User: Which surface of Pseudomonas phosphoenolpyruvate carboxykinase does this nanobody cover?

Target, possibly one domain of the enzyme: MGFNNFSDELAVLEIVRSANFVRPGKLTSGQIYLALIRLQSDVPAAGEFMAMIDELVKEGLLVSAAVLEHDISFPYVQHIVLGVTETGAAVLENLSFQADLFYM

Starting nanobody: QVQLQESGGGLVQAGGSLRLSCAASERTLSDYNMGWFRQGPGKEREFAAAIRWSSGRTYYADSVKGRFTISRDNDKNTVYLQMNSLKPDDTAVYYCAALPEGRPFLYFLLGEDLYWGQGTQVTVSS

Predicted structure:
């Protein structure tokens, strides 16, 4: 039973990679959050999720084209995400192989 | 480079608790994200817990979630692993690990770019 609560970060990378493969385009942090909610019953609160996206961008795993300013009705800064970086894609590929090793 | 030393391991009865400590020398832990791994007899080393230094957000393997708690004390330059409701399957050598800030946090799952402590033995008797 090797996988852990990193599943939110990995699901985000997979959502973004899959969306770019099918239809290249921009995803806001909010659109990614909605996709995560559809995939999982247990998701972070909105503020924690937005911080997680910011961290993935700062760590060089997601490509951000721009930042949408917050307003009173939605007090979170959002990224406009273009895709997964080469490093982010490598993380996804390596974890697929290492998941087999973790169970050994 | 950072040097890590674990302590607090030992023998404990099933259902018991232990607290592991990981102290750093040569460098402050504020430059690192910190984690714990374990390696049971005949098993591969596996991720147990991690903490982002900047936000304090914690992450746990499913096998320990709800029973283990990672925390840090910046004043003591120390990271802790509180282990409760211990089971015989928790028997392992526990390793502290440091990931330089700025590296992708998901490297904890890959075991990439980590600095390792020497390990401390935890044995849980039934």
């Amino acid at each position: 039973m090797g996988f852990n609560n990193f599943s939110d970060e990995l699901a985000v990378l997979e959502i973004v990679r899959s969306a770019n493969f099918v239809r290249p385009g921009k995803l806001t942090s909010g659109q990614i959050y909605l996709a995560l909610i559809r995939l999982q019953s247990d998701v972070p609160a909105a503020g924690e999720f937005m911080a997680m996206i910011d961290e993935l961008v700062k760590e060089g795993l997601l490509v951000s084209a721009a930042v949408l300013e917050h307003d009173i009705s939605f007090p979170y800064v959002q990224h406009i995400v273009l895709g997964v970086t080469e490093t982010g894609a490598a993380v996804l590929e390596n974890l697929s192989f290492q998941a087999d090793l973790f169970y050994m | 480079q950072v040097q890590l030393q674990e302590s607090g391991g030992g023998l404990v009865q099933a259902g018991g608790s232990l607290r592991l400590s990981c102290a750093a020398s040569e460098r402050t832990l504020s430059d690192y994200n910190m984690g714990w791994f374990r390696q049971g007899p005949g098993k591969e080393r596996e991720f147990a817990a991690a903490i982002r230094w900047s936000s304090g957000r914690t992450y746990y393997a499913d096998s320990v979630k709800g029973r283990f708690t990672i925390s840090r004390d910046n004043d003591k330059n120390t990271v802790y692993l509180q282990m409760n409701s211990l089971k015989p399957d928790d028997t392992a050598v526990y390793y502290c690990a440091a990931l330089p800030e700025g590296r992708p946090f998901l490297y904890f799952l890959l075991g990439e770019d980590l600095y390792w402590g020497q390990g401390t033995q935890v044995t849980v008797s039934s």

Reply: The site in question is mostly helical, with acidic and hydrophobic side chains, though the starting nanobody cannot be reliably placed on it. Every structure and binding effect here comes from computation, not experiment. Numbering runs sequentially along each chain, without an antibody scheme. Each variant is compared with the template, the best design so far.

User: What do the binder swaps M34→V, E101→R and L106→E do?

Reply: They give a better predicted binder, which becomes the template. It now has a defined pose, with E106 in CDR3 against target F6, V91 and L95, despite the like charges of E9 and E59 nearby. V34 in CDR1 and R101 in CDR3 make no lasting contact, and no single swap can be credited.

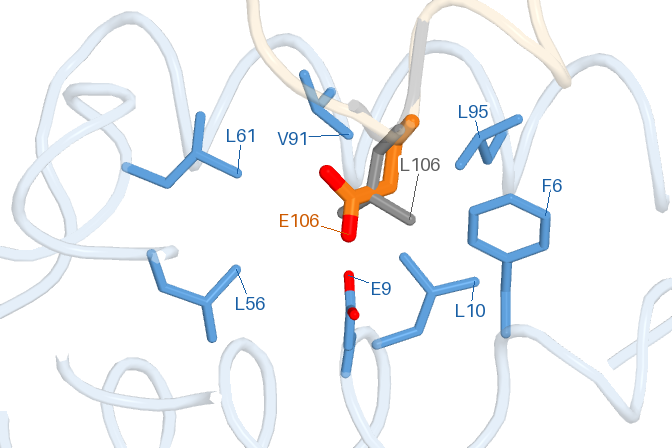
L106→E near target F6, E9, V91 and L95, with the old side chain gray, the new one orange and target residues blue. Only one of the repeated predictions is pictured each time, with dashes for its possible hydrogen bonds; the text goes by what most predictions agree on, which may be fewer bonds.

User: And P100→E with R103→E, in CDR3?

Reply: This variant is superior by the score, and both swaps are kept. Position 100 has no stable contact either way, and 103 only grazes target E59 before and after, so the contacts leave the gain unexplained.

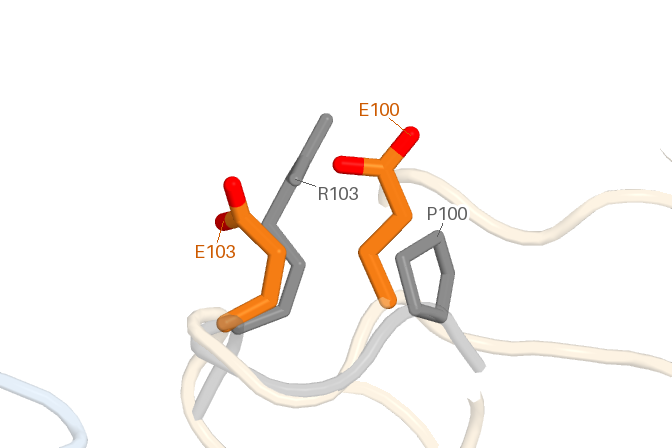
P100→E and R103→E, with no target residue close enough to draw.

User: What about E106→L, F108→P and E112→L?

Reply: These are expected to hurt greatly, so the template stays. The pose becomes uncertain. Previously E106 lay against target F6 and V91, while F108 brushed F6 and E112 brushed N94. Proline might distort CDR3, but the three effects cannot be separated.

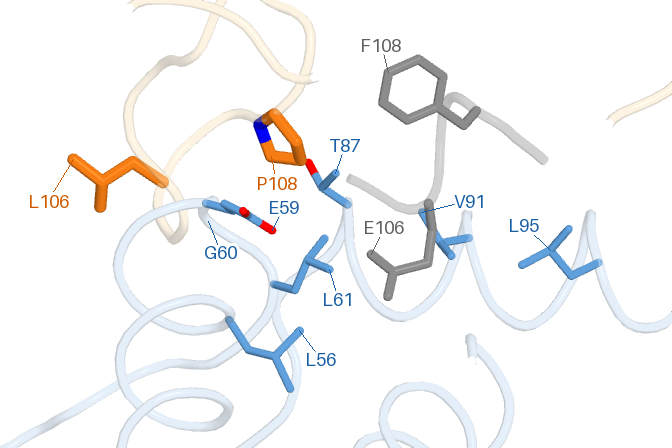
E106→L and F108→P laid onto the template's pose, near target E59, L61, V91 and L95.

User: Suppose E112→L comes with S54→R and S55→T in CDR2?

Reply: That makes a better predicted binder and the new template. Both serines only skimmed target E55. Now R54 forms salt bridges with target D54 and E55, though close to positive K58, and T55 rests against E55. L112 loses the faint touch on N94. Charge pairing plausibly contributes, although no swap is isolated.

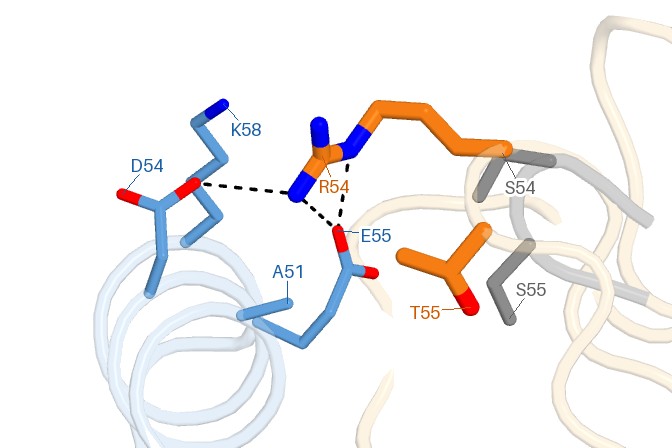
S54→R and S55→T beside target D54, E55 and K58.

User: How does P104→A fare alone?

Reply: It is far inferior by the score and is dropped. Alanine still meets target L61, as proline did, but binder R57 in CDR2 no longer nestles against target E48. Proline's rigid ring may hold CDR3 in a shape that seats the whole binder.

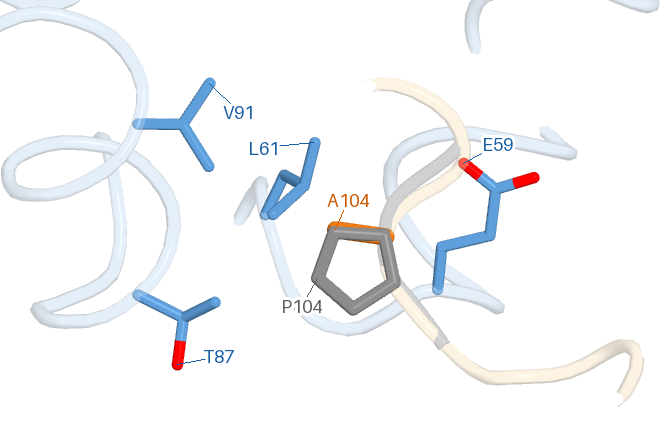
P104→A near target E59, L61, T87 and V91.

User: And E106→L by itself?

Reply: The result is a much poorer predicted binder, also dropped. Leucine keeps target F6 and V91 and trades L95 for L10, while binder T55 and R57 lose their snug fit against target E55 and E48. Removing a charge near two glutamates looks sensible, yet the binder appears to sit less well overall. Local contacts don't explain why.

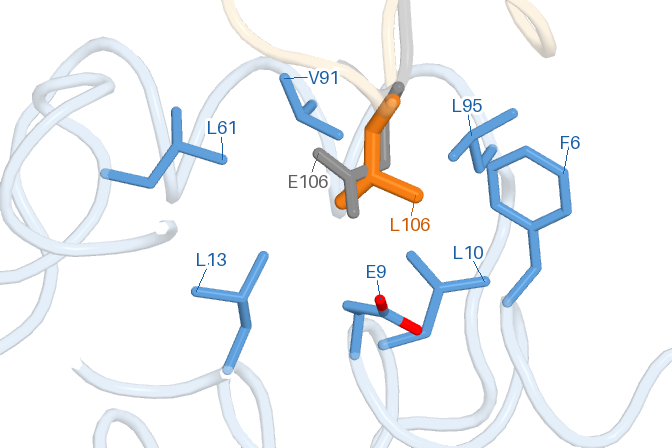
E106→L among target F6, E9, L10, V91 and L95.

User: What happens with Y59→W and E103→H?

Reply: The pair is expected to hurt badly and is not kept. No dependable pose remains. Binder Y59 in CDR2 lay against target N5, F6 and E9 and hydrogen-bonded to E9, whereas E103 hardly reached target E59. Tryptophan is bulkier and lacks the hydroxyl, a possible cause, though histidine may contribute.

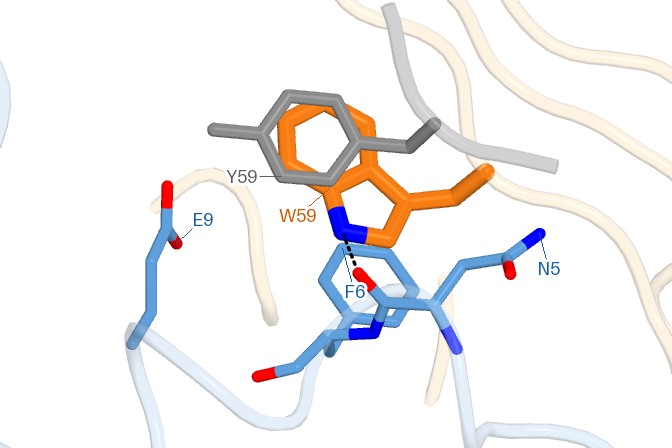
Y59→W beside target N5, F6 and E9.

User: How about N33→L, F105→Q and E106→R?

Reply: This variant is inferior by the score, so the template stands. The binder adopts a different pose. Position 33 in CDR1, formerly just brushing target E59, now lies against target L34, I37 and R38. Q105 and R106 make no lasting contact, giving up the hydrophobic patch around F6 and the backbone hydrogen bond from 105 to target E59.

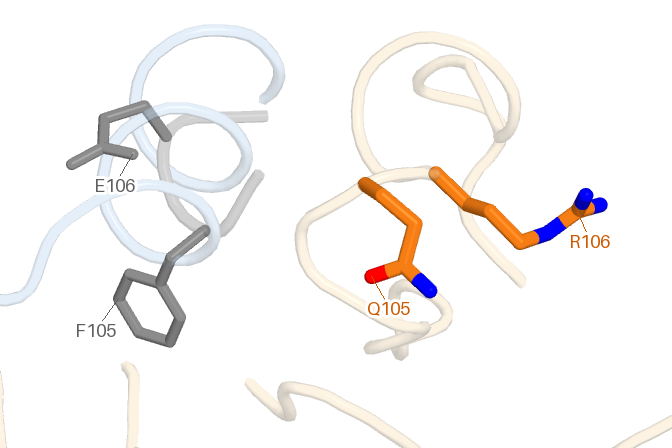
F105→Q and E106→R, with the old binder laid onto the new pose and no target residue close enough to draw.

User: What does L109→S do?

Reply: It yields a far poorer predicted binder and is discarded. L109 in CDR3 covered target F6 and L95, and with serine the binder has no reliable placement. A small polar side chain probably cannot replace that hydrophobic contact.

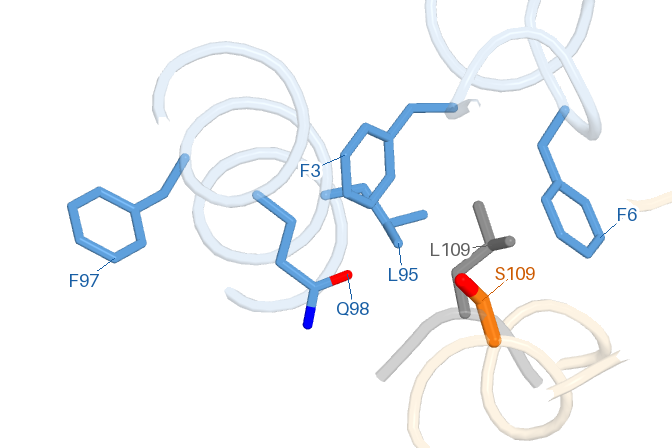
L109→S near target F3, F6, L95 and Q98.

User: And T55→A, P104→I and L110→S together?

Reply: By the score they are far inferior, and none is kept. The pose is unresolved, where before T55 met target E55, P104 met L61, and L110 met N94 and L95. Two side chains shrink and the proline ring disappears, so any of them could be responsible.

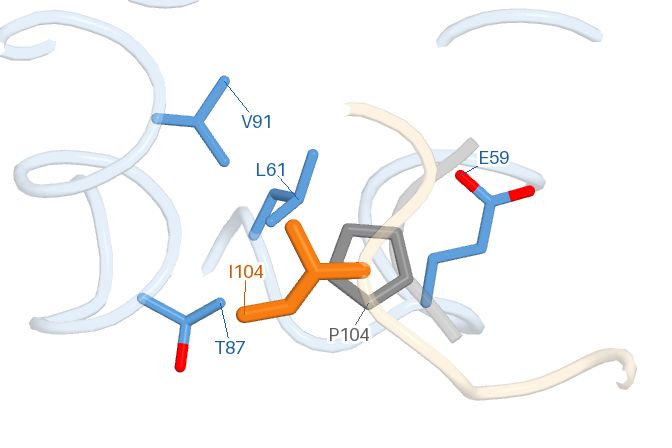
P104→I laid onto the template's pose, near target E59, L61, T87 and V91.

User: What about P104→R?

Reply: That swap is expected to hurt severely and is left out. A long, charged side chain replaces the ring against target L61, and no trustworthy pose emerges. As with alanine, the loss of proline's shape and stiffness may be what matters.

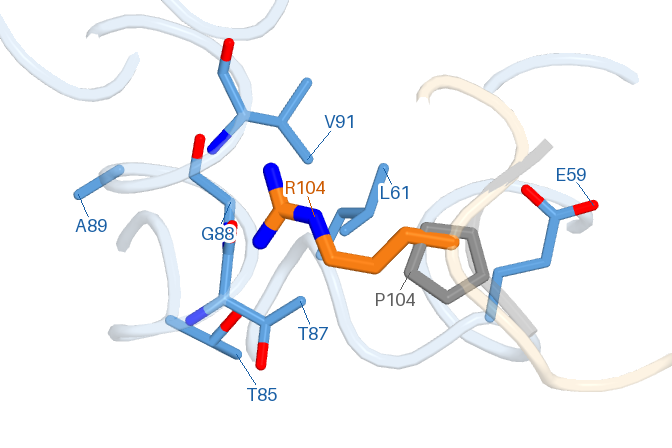
P104→R laid onto the template's pose, near target E59, L61, T87 and V91.

User: How does G102→K compare?

Reply: It is a much poorer predicted binder, so glycine stays. G102 in CDR3 lightly touched target K58 and E59, and the variant cannot be placed with confidence. Lysine might crowd this spot, repel K58 or restrict a backbone turn that glycine allows.

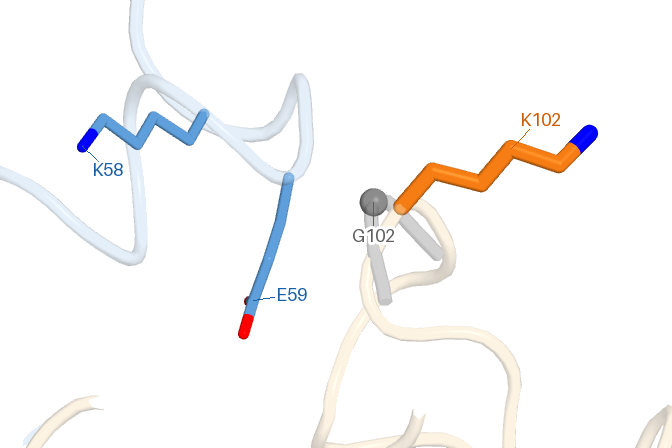
G102→K beside target K58 and E59.

User: And G102→K combined with E106→N and L109→M?

Reply: The combination is far inferior by the score and is set aside. Without a clear pose, nothing can be seen replacing the contacts of E106 and L109 around target F6 and L95. G102→K alone already has this effect, so little is learned about the other two.

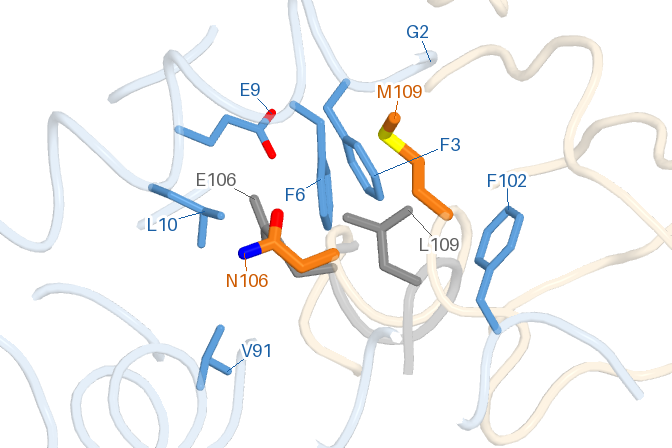
E106→N and L109→M near target F3, F6, E9 and V91.

User: What of L110→I and L114→I, both in CDR3?

Reply: They are expected to hurt a great deal, and the template is unchanged. The pose becomes doubtful. L110 rested on target N94 and L95, while L114 had no stable contact. Isoleucine branches nearer the backbone, which could spoil either the fit or the loop's shape.

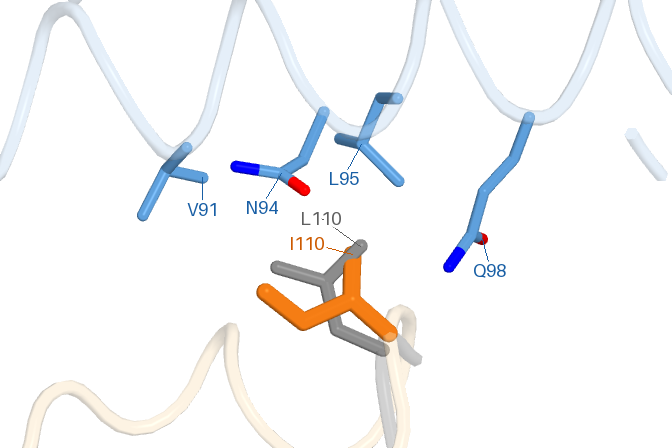
L110→I beside target V91, N94, L95 and Q98.

User: How do R57→K, E103→M and F105→Y fare?

Reply: They make a far poorer predicted binder, with no settled pose, and are dropped. R57 formed salt bridges with target D8 and E48, E103 grazed target E59, and F105 lay against F6. Lysine keeps the charge but may not span two acids as arginine does, although that swap is not isolated.

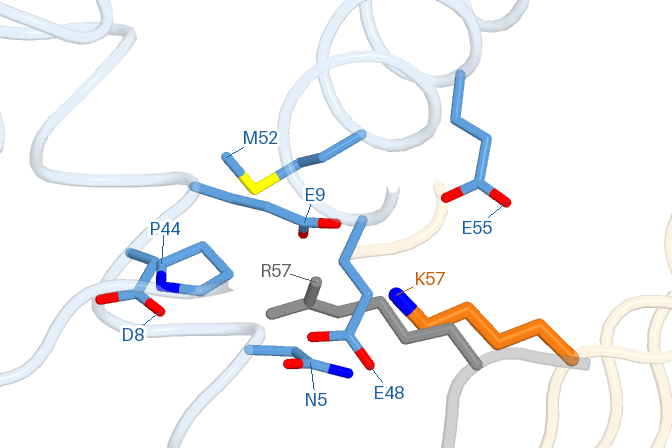
R57→K near target N5, D8, E9 and E48.

User: What does G111→K do in CDR3?

Reply: It is expected to help, and this variant becomes the template. Neither glycine nor lysine holds a target contact, but neighboring L110 now also reaches target V91. The benefit may be indirect, through loop shape or added positive charge toward an acidic target.

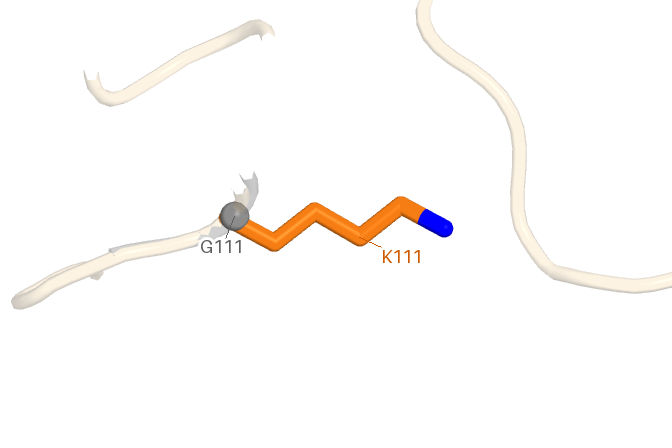
G111→K, with no target residue close enough to draw.

User: And R54→Y with F105→Y?

Reply: This pair is far inferior by the score and is not adopted. The pose is no longer dependable. Tyrosine at 54 cannot form arginine's salt bridges with target D54 and E55, and at 105 it adds a polar hydroxyl to the ring that met F6. Either could be costly.

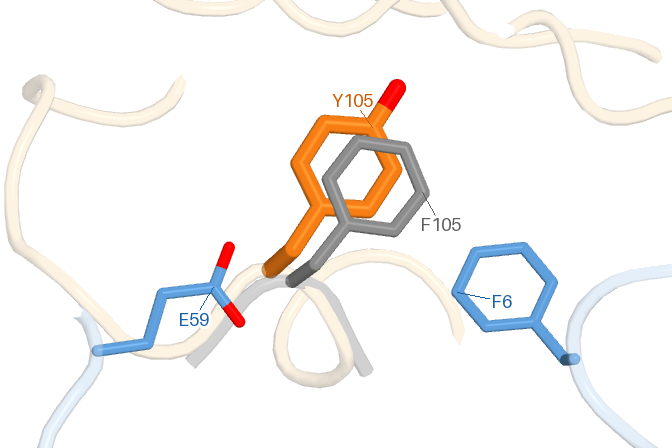
F105→Y beside target F6 and E59.

User: What about F108→L?

Reply: A much poorer predicted binder results, so phenylalanine stays. F108 only brushed target F6, yet leucine leaves the placement uncertain. So slight a contact doesn't explain this, and the ring may instead support CDR3 itself.

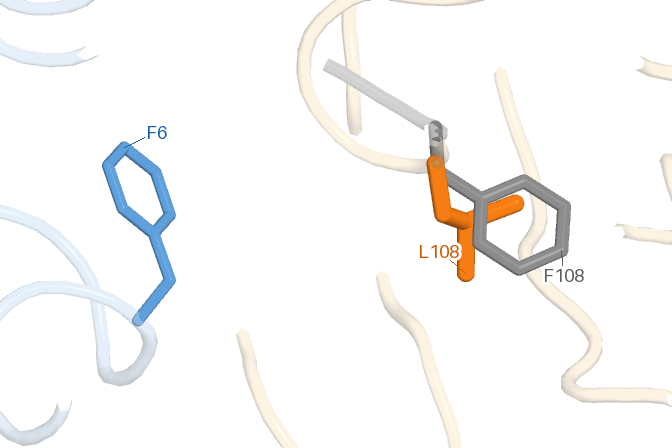
F108→L beside target F6.

User: Which design is best overall, and what does this target want?

Reply: The best is the template carrying M34→V, S54→R, S55→T, P100→E, E101→R, R103→E, L106→E, G111→K and E112→L. It is a far better predicted binder than the start, with a moderately confident interface.

Its sequence: QVQLQESGGGLVQAGGSLRLSCAASERTLSDYNVGWFRQGPGKEREFAAAIRWRTGRTYYADSVKGRFTISRDNDKNTVYLQMNSLKPDDTAVYYCAALERGEPFEYFLLKLDLYWGQGTQVTVSS

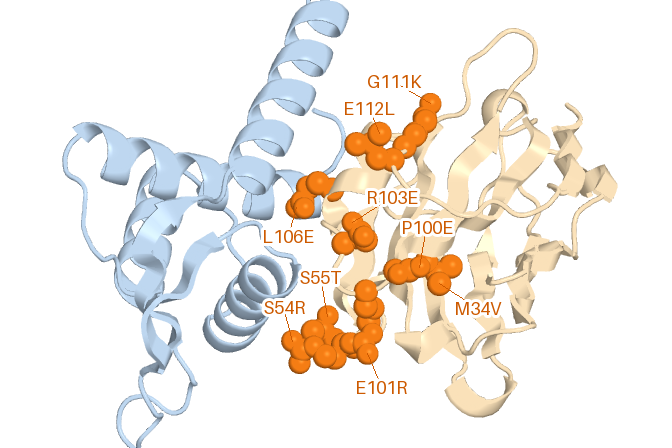
The whole final complex, with the target pale blue, the binder pale orange and side chains that differ from the start as orange spheres.

The predictions favor hydrophobic cover for target F6, V91 and L95, supplied by binder F105, L109, L110 and framework F47, with P104 against L61. For the acidic side they favor CDR2 arginines: R52 pairs with target E9, E55 and E59, R54 with D54 and E55, and R57 with D8 and E48. Hydrogen bonds complete the fit, from binder Y59 to target E9, and from the backbones of binder T58 and F105 to target N5 and E59 respectively.

Single swaps support keeping binder G102, P104, E106, F108, L109 and K111, while evidence for the other positions comes from contacts or grouped swaps. The predictions argue against a small polar residue at 109, leucine at 106 or 108, lysine at 102 and replacing the proline at 104. They also warn against treating a lightly contacting CDR3 residue as free to change.